Mutating a nanobody against a plasmid stabilization protein

The target is a plasmid stabilization protein from Candidatus Magasanikbacteria, possibly a single domain of it: MHIFFHRVYLKRFHRLSPFIKRLTERTIQIFKENPFDPRLHNHVLHGSMNGRRAISVTHEVRIIFEEKDSHTIILFLDIGRHDQVY

The starting binder is a 124-residue nanobody: QVQLVESGGGLVQAGDSLRVSCAGSGFTFEDNAMGWFRQAPGKEREFVASILLERLTDYADSVRGRFTISRDNAESMMYLQMNSLKPEDTAVYYCAASRRSFLGSDDEELYDYWGQGTQVTVSS

In silico complex, binder last:
Amino acid sequence: MHIFFHRVYLKRFHRLSPFIKRLTERTIQIFKENPFDPRLHNHVLHGSMNGRRAISVTHEVRIIFEEKDSHTIILFLDIGRHDQVY
Amino acid sequence: QVQLVESGGGLVQAGDSLRVSCAGSGFTFEDNAMGWFRQAPGKEREFVASILLERLTDYADSVRGRFTISRDNAESMMYLQMNSLKPEDTAVYYCAASRRSFLGSDDEELYDYWGQGTQVTVSS
């Protein structure tokens, strides 16, 4: 599994508090070990976000991502609060 | 012009520690994936470790728990701390960098820039 990071994700990640950055890094390590770990709340998105998935960093902060090439490539598209990423 | 220069290699005894360094110029470290590869005589070059941002790291299974990758973006430096060295760790160690932001790739084709390498020799 290879994880790539979109420019929008990186820009918004750099604006997060140090505390949320640390939680985000831990969340990504959990994702690497098991993308379906229950703590991630990994789920498909629908409507305008069809084809994308989300995982939770906190109750409010989400990572939006896509899977490509039979799940061997992961693209992290965006990160932020629910009202900022949807 | 991107340049990468390794340093800190040498001859050590099995069980010793050694730290190798990579100095970078000509690119912004913060969002670029960087890594260490190694090549032993008569073998193909192999992945050792990668880093993105401050703390997003990945390691080859053969070095996990013994080696630590880190970087200092302000000084444009990347490091590999190698503890509990074994004769099997003997190789030329190369630093590498990519124009892209990724984690968990041992694919050499994703790395655009390479240093000339530093020799690490571990005697028994």
């Amino acid at each position: 599994m290879h994880i790539f990071f979109h420019r929008v994700y990186l820009k918004r990640f750099h604006r997060l508090s140090p505390f949320i950055k640390r939680l985000t890094e831990r969340t990504i390590q959990i994702f690497k070990e098991n993308p379906f770990d229950p703590r991630l709340h990994n789920h498909v998105l629908h409507g305008s976000m069809n084809g994308r998935r989300a995982i939770s960093v906190t109750h409010e902060v989400r990572i939006i991502f896509e899977e490509k090439d039979s799940h061997t490539i992961i693209l992290f598209l965006d990160i932020g609060r629910h009202d900022q990423v949807y | 012009q991107v340049q990468l220069v390794e340093s800190g290699g040498g001859l050590v005894q099995a069980g010793d520690s050694l730290r190798v360094s990579c100095a970078g110029s000509g690119f912004t470290f913060e969002d670029n994936a960087m890594g260490w590869f190694r090549q032993a005589p008569g073998k193909e070059r192999e992945f050792v470790a990668s880093i993105l941002l401050e703390r997003l790291t990945d390691y080859a299974d053969s070095v996990r728990g013994r080696f630590t990758i880190s970087r200092d973006n302000a000084e444009s430096m990347m490091y590999l701390q190698m503890n509990s060295l074994k004769p099997e760790d003997t190789a030329v160690y190369y630093c590498a960098a990519s124009r892209r932001s990724f984690l968990g790739s041992d694919d050499e084709e994703l790395y655009d820039y390479w240093g000339q390498g530093t020799q690490v020799t571990v005697s028994s």

Residues are numbered sequentially along each chain, without an antibody numbering scheme. The site on the target combines a strand, H2 to F5, with helical residues including L10, H14, R22, E25, I28, Q29 and K32. The nanobody meets it with three binding loops, CDR1, CDR2 and CDR3. All structures and effects on binding described here are computed, and none has been measured in a laboratory.

Every mutation is in the nanobody. Each trial modifies the best design so far, called the reference, and is compared with it.

1. The mutations are E to L at position 54 in CDR2 and L to F at position 103 in CDR3. E54 lies near the like charge of target E25, while L103 makes a backbone hydrogen bond with target I3 and touches K32. The pair is predicted to improve binding and becomes the reference. F103 keeps both contacts and adds target F5, I28 and Q29, while L54 only grazes E25. Relief of charge repulsion and fuller coverage of a hydrophobic patch may both contribute.

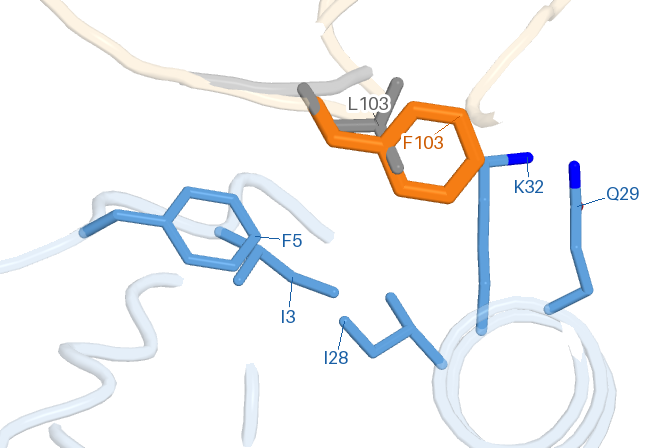
L to F at position 103, with the old side chain in gray, the new one in orange, and target I3, F5, I28, Q29 and K32 in blue. Here and below, any dashes link polar atoms that lie close in one sampled model; a bond that most other predictions lack is treated as absent in the text.

2. Next come L to G at position 53 in CDR2, which rests against target F13, and F to I at position 102 in CDR3, which rests against target F4. This is predicted to improve binding, and both are kept. G53 has no lasting contact, and I102 still meets F4. Nearby contacts shift, with binder S101 reaching target L10 and binder L110 reaching target H2. The smaller residues may let the loops settle better.

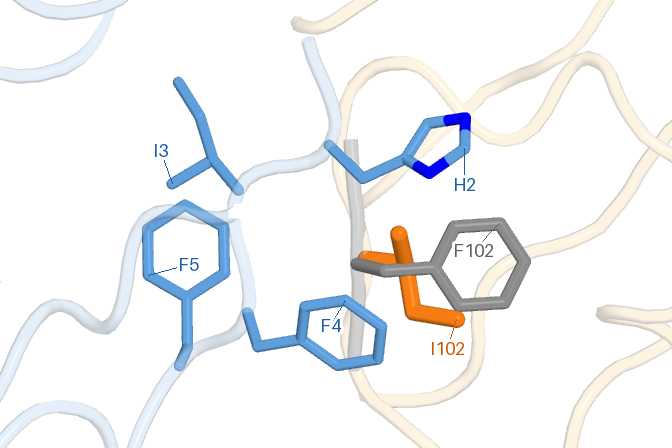
F to I at position 102, beside target H2, I3, F4 and F5.

3. L to F at position 52 in CDR2 is paired with D to T at position 107 in CDR3. L52 touches target F5, and D107 has no stable partner. The variant is predicted to improve binding and takes over as the reference. F52 spans target F5 and L10, while T107 stays clear. Broader hydrophobic contact by the ring is a plausible cause, though the mutations are not tested separately.

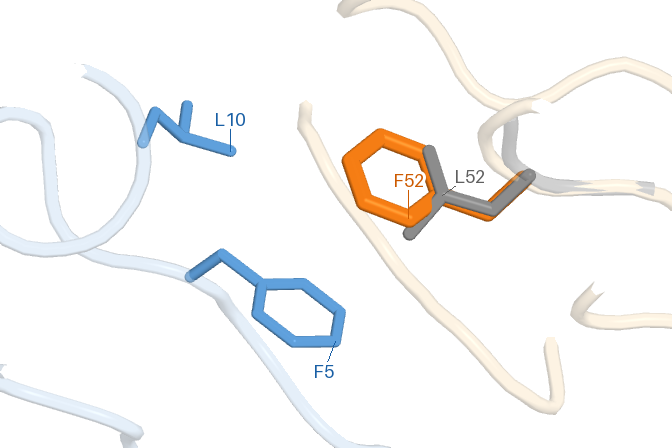
L to F at position 52, with target F5 and L10.

4. Two CDR3 residues change: R to S at position 100, which lies against target F4, and G to R at position 104, whose backbone hydrogen-bonds to target H2. This is predicted to impair binding severely, so the reference stands. No reliable arrangement of the complex emerges. Serine may be too short to reach F4, and a side chain at 104 may disturb the backbone beside the target strand.

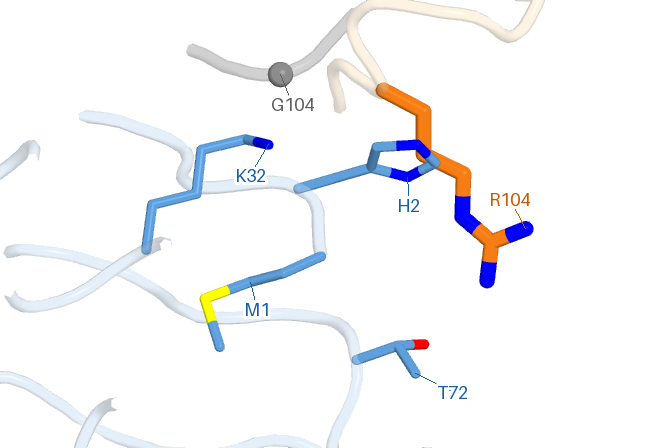
G to R at position 104, overlaid on the reference pose near target M1, H2, K32 and T72.

5. This trial makes E to R at position 30 in CDR1 and S to A at position 105 in CDR3. Neither residue holds a steady target contact in the current reference. The combination is predicted to improve binding and is carried forward. R30 lies against target H14 and hydrogen-bonds to it, while A105 makes no lasting contact. Arginine's long reach probably helps secure this edge of the site.

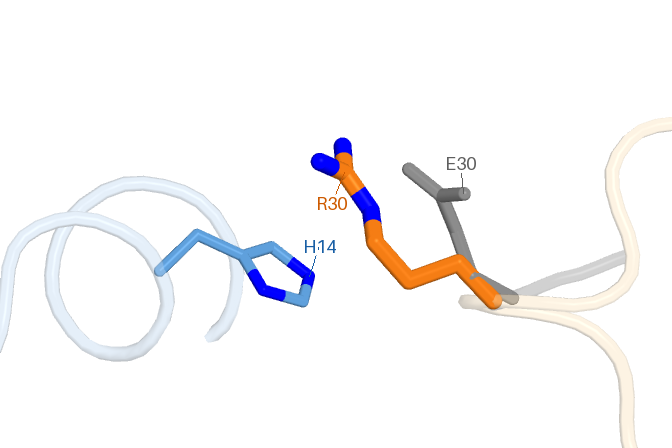
E to R at position 30, next to target H14.

6. In CDR2, L to T at position 56 accompanies D to P at position 58. L56 nestles against target E25, I28 and Q29, and D58 forms a salt bridge with target K32. The change is predicted to impair binding greatly and is dropped. The nanobody's placement becomes uncertain. Threonine offers less nonpolar surface, and proline removes the charge and restricts the backbone, so either could be responsible.

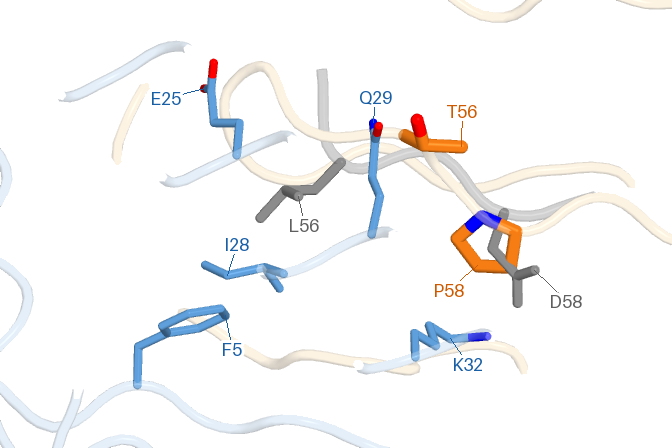
L to T at position 56 and D to P at position 58, overlaid on the reference pose with target F5, E25, I28, Q29 and K32.

7. L to F at position 56, facing the target's E25 helix, comes with D to S at position 106 in CDR3, which hydrogen-bonds to target H2. These mutations are predicted to impair binding and are not kept. F56 touches the same three residues as leucine, but S106 only brushes H2, and binder F52 loses target L10. The missing hydrogen bond or a shift caused by the larger ring could explain the decline.

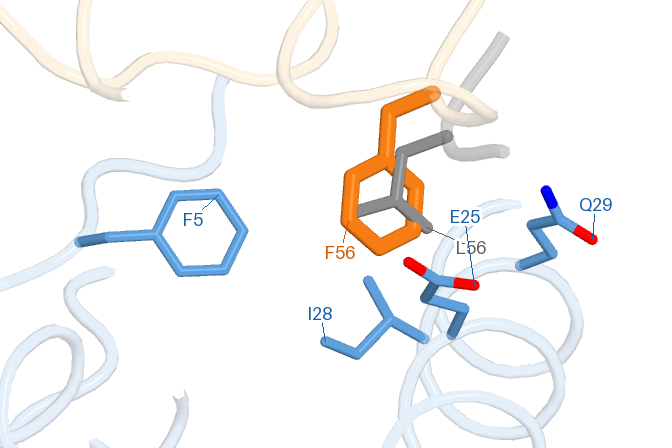
L to F at position 56, among target F5, E25, I28 and Q29.

8. L to S at position 56 and G to Q at position 104 alter the contact with the target helix and the backbone link to target H2, respectively. Together they are predicted to impair binding sharply, leaving the reference unchanged. No dependable binding geometry is found. The pair may strip hydrophobic surface from CDR2 while crowding CDR3.

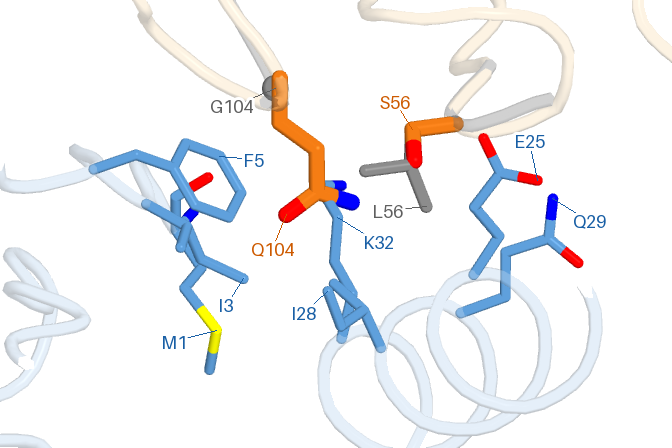
L to S at position 56 and G to Q at position 104, overlaid on the reference pose with target M1, I3, F5, E25, I28, Q29 and K32.

9. Here G to Q at position 104, next to target H2, joins F to L at position 103. F103 touches target I3, F5, I28, Q29 and K32. The variant is predicted to impair binding markedly and is discarded. Both backbone hydrogen bonds survive and Q104 reaches K32, but L103 loses I28 and Q29. Reduced coverage of the helix probably matters, and replacing glycine may add strain.

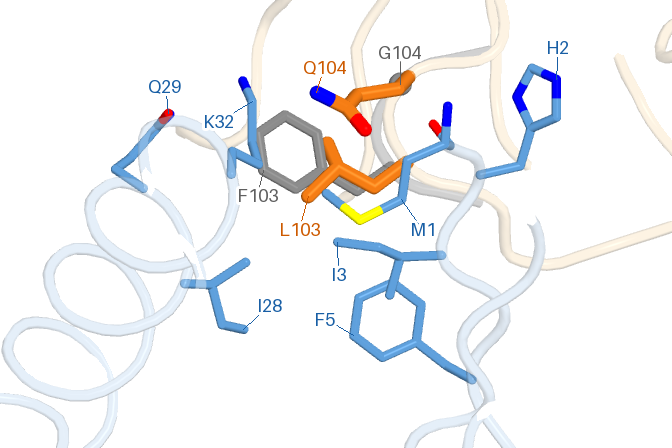
F to L at position 103 and G to Q at position 104, with target M1, H2, I3, F5, I28, Q29 and K32.

10. The mutations are L to I at position 56 and F to I at position 103, two residues that both touch target I28 and Q29. The pair is predicted to impair binding, and the reference holds. Neither isoleucine reaches Q29. Binder D31 and F52 also lose target L10, and binder S101 loses its backbone bond to target F5. Side chains that branch close to the backbone may seat the nanobody less well.

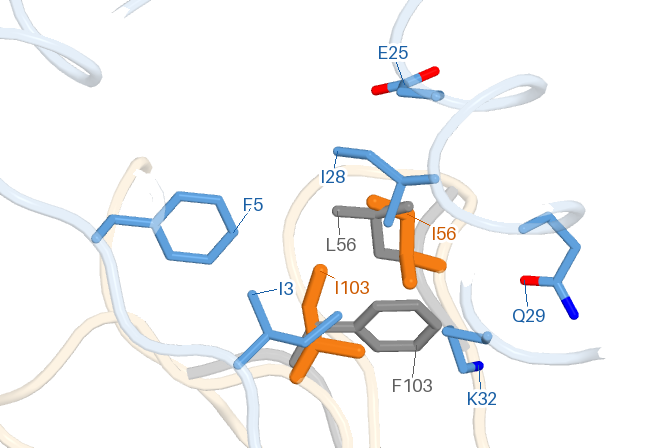
F to I at position 103 and L to I at position 56, with target I3, F5, E25, I28, Q29 and K32.

11. L to M at position 54, which skims target E25, is combined with F to W at position 103, which bridges the target's strand and helix. This is predicted to impair binding, so neither is adopted. M54 remains peripheral, and W103 retains every partner except target F5. The larger ring may fit this patch less closely.

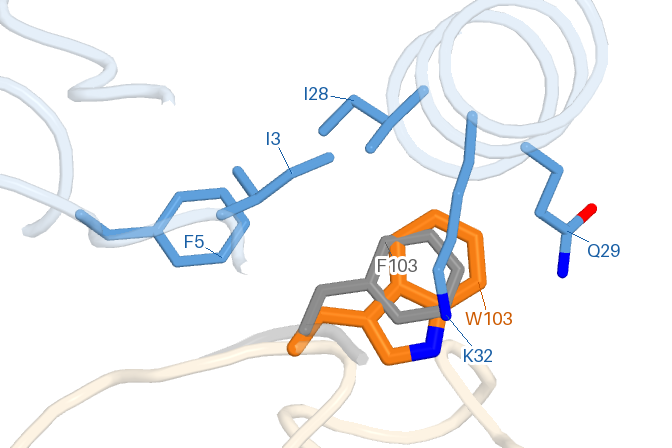
F to W at position 103, with target I3, F5, I28, Q29 and K32.

12. L to K at position 56 changes the residue against target E25, I28 and Q29, and D to N at position 58 changes the partner of target K32. The combination is predicted to impair binding heavily and is set aside. The complex has no well-defined pose. Lysine may bring charge too close to the nonpolar I28, while neutral asparagine cannot form the salt bridge.

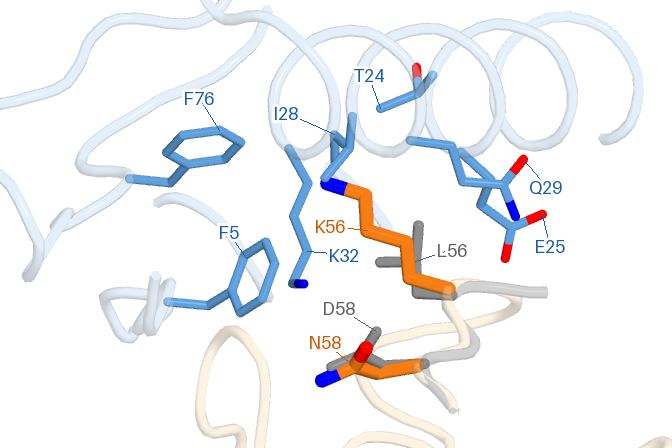
L to K at position 56 and D to N at position 58, overlaid on the reference pose with target residues including E25, I28, Q29 and K32.

13. L to M at position 56, against the target helix, is tried with L to Y at position 110 in CDR3, against target H2. These are predicted to impair binding drastically, and the reference stays. The nanobody cannot be placed with confidence, leaving no contacts to explain why. Methionine is a mild substitution, so tyrosine's bulk is a suspect, but only a tentative one.

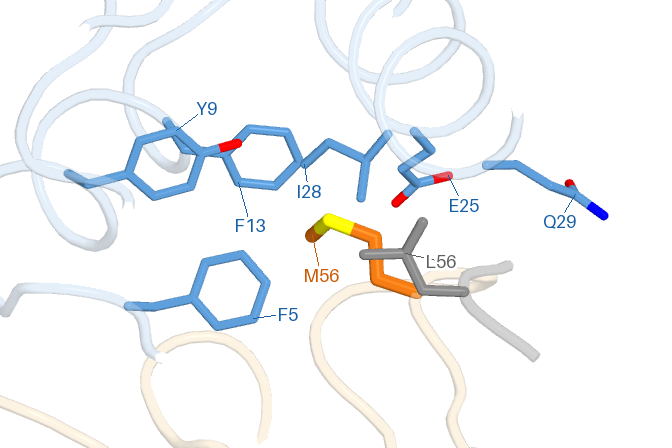
L to M at position 56, with target F5, Y9, F13, E25, I28 and Q29.

14. I to W at position 102 and F to W at position 103 replace the contact with target F4 and the bridge from target I3 to K32. The variant is predicted to impair binding severely and is not retained. Yet W103 keeps all of phenylalanine's partners, and W102 adds target H2, so the contacts do not explain the result. The milder decline with W103 in trial 11 suggests that bulk at 102 adds a cost.

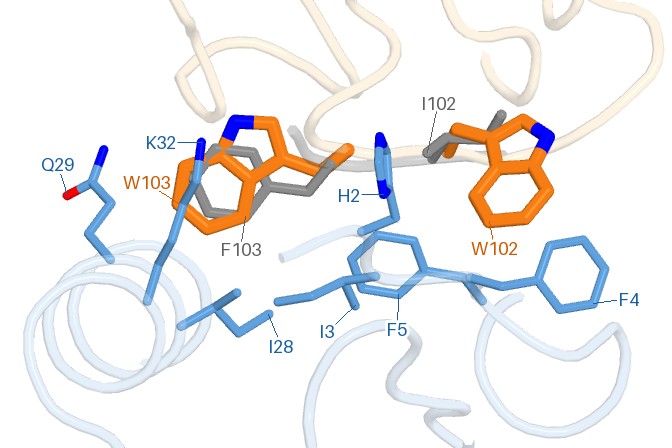
F to W at position 103 and I to W at position 102, with target H2 to F5, I28, Q29 and K32.

15. S to K at position 101 in CDR3 goes with G to Y at position 104. S101 touches target F5 and pairs with its backbone, while G104 bonds to target H2. This is predicted to impair binding greatly, and both are dropped. No credible pose results. Two large side chains may keep CDR3 from lying along the target strand.

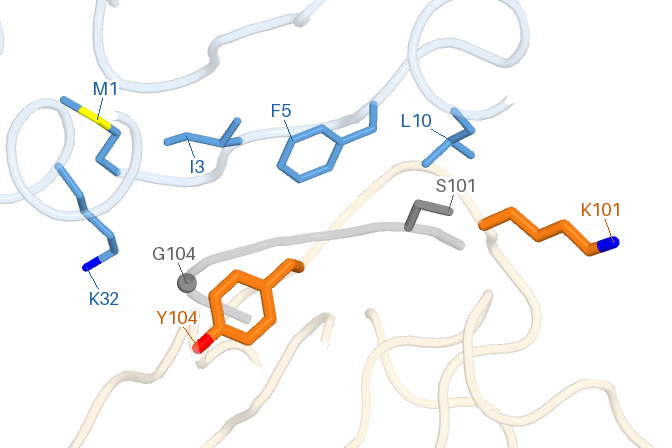
G to Y at position 104 and S to K at position 101, overlaid on the reference pose with target M1, I3, F5, L10 and K32.

16. R to S at position 55 in CDR2 accompanies G to W at position 104, beside target H2. R55 forms a salt bridge with target E25 and a backbone bond to Q29, and touches the like-charged R22. The pair is predicted to impair binding strongly, so the reference remains. S55 hydrogen-bonds to E25 and Q29, and W104 adds target M1 and K32, but binder F52 loses target L10. The new contacts apparently cannot offset losing the salt bridge, the glycine, or both.

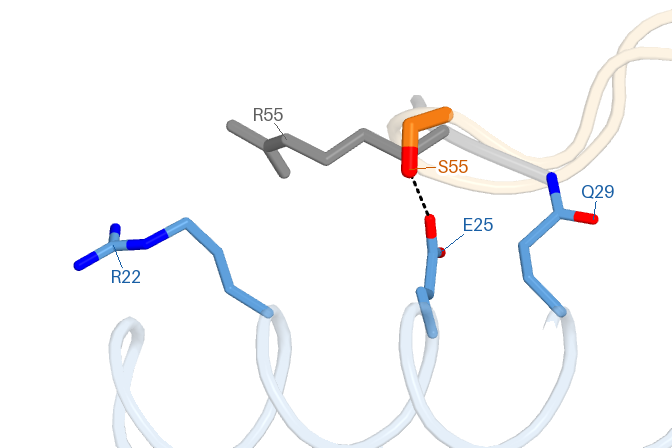
R to S at position 55, with target R22, E25 and Q29.

17. L to V at position 56 and F to S at position 103 shrink the two side chains that share target I28 and Q29. The variant is predicted to impair binding and is not kept. V56 loses Q29. S103 keeps its backbone bond, still touches target F5 and hydrogen-bonds to K32, but leaves I28 and Q29. Added polar bonds seem a poor substitute for hydrophobic coverage here.

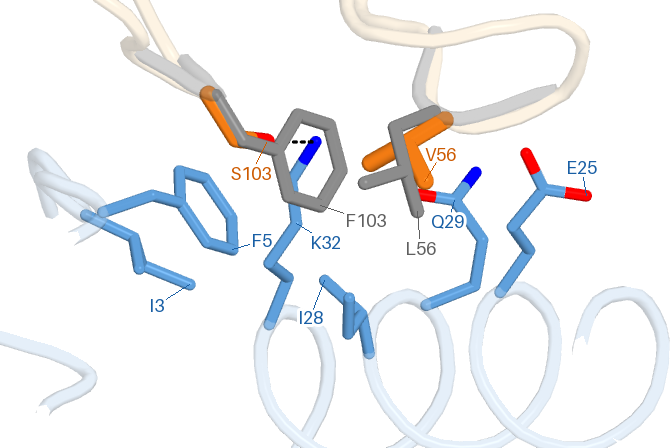
F to S at position 103 and L to V at position 56, with target I3, F5, E25, I28, Q29 and K32.

The best design overall comes from trial 5 and carries R30, F52, G53, L54, I102, F103, A105 and T107. Its interface is modelled with confidence, and it is predicted to bind far better than the starting nanobody.

Its sequence is: QVQLVESGGGLVQAGDSLRVSCAGSGFTFRDNAMGWFRQAPGKEREFVASIFGLRLTDYADSVRGRFTISRDNAESMMYLQMNSLKPEDTAVYYCAASRRSIFGADTEELYDYWGQGTQVTVSS

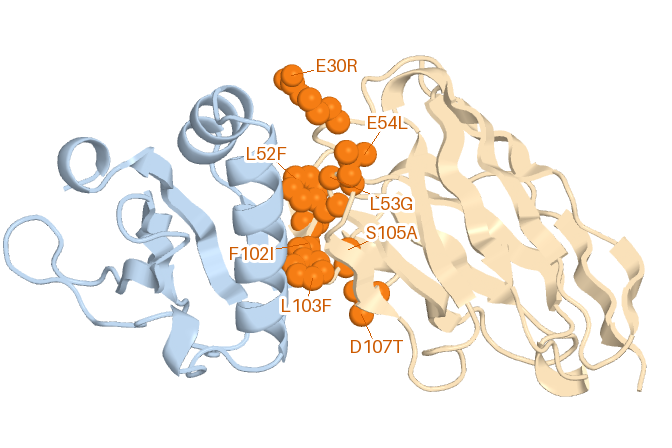
The final complex, with the target in pale blue, the nanobody in pale orange, and side chains that differ from the start as orange spheres.

The predictions favor a binder whose CDR3 runs along the target strand, with backbone bonds from S101 to target F5, F103 to target I3, and G104 to target H2. Hydrophobic side chains of the right shape complete the core: phenylalanine at 103 between strand and helix, leucine at 56 against target I28, phenylalanine at 52 across target F5 and L10, and a moderately sized isoleucine at 102 on target F4.

Around this core, the favored design places R30 and D31 at target H14, R55 at target E25, D58 at target K32, R100 at target F4, and D106 and L110 at target H2. The predictions argue against an acidic residue at 54, tryptophan at 102 or 103, and removing either salt bridge. They also favor keeping L56, F103 and G104, since every variant replacing one of them is predicted to bind less well, even when it gains contacts. Because the mutations all come in pairs, these preferences for individual positions remain inferences.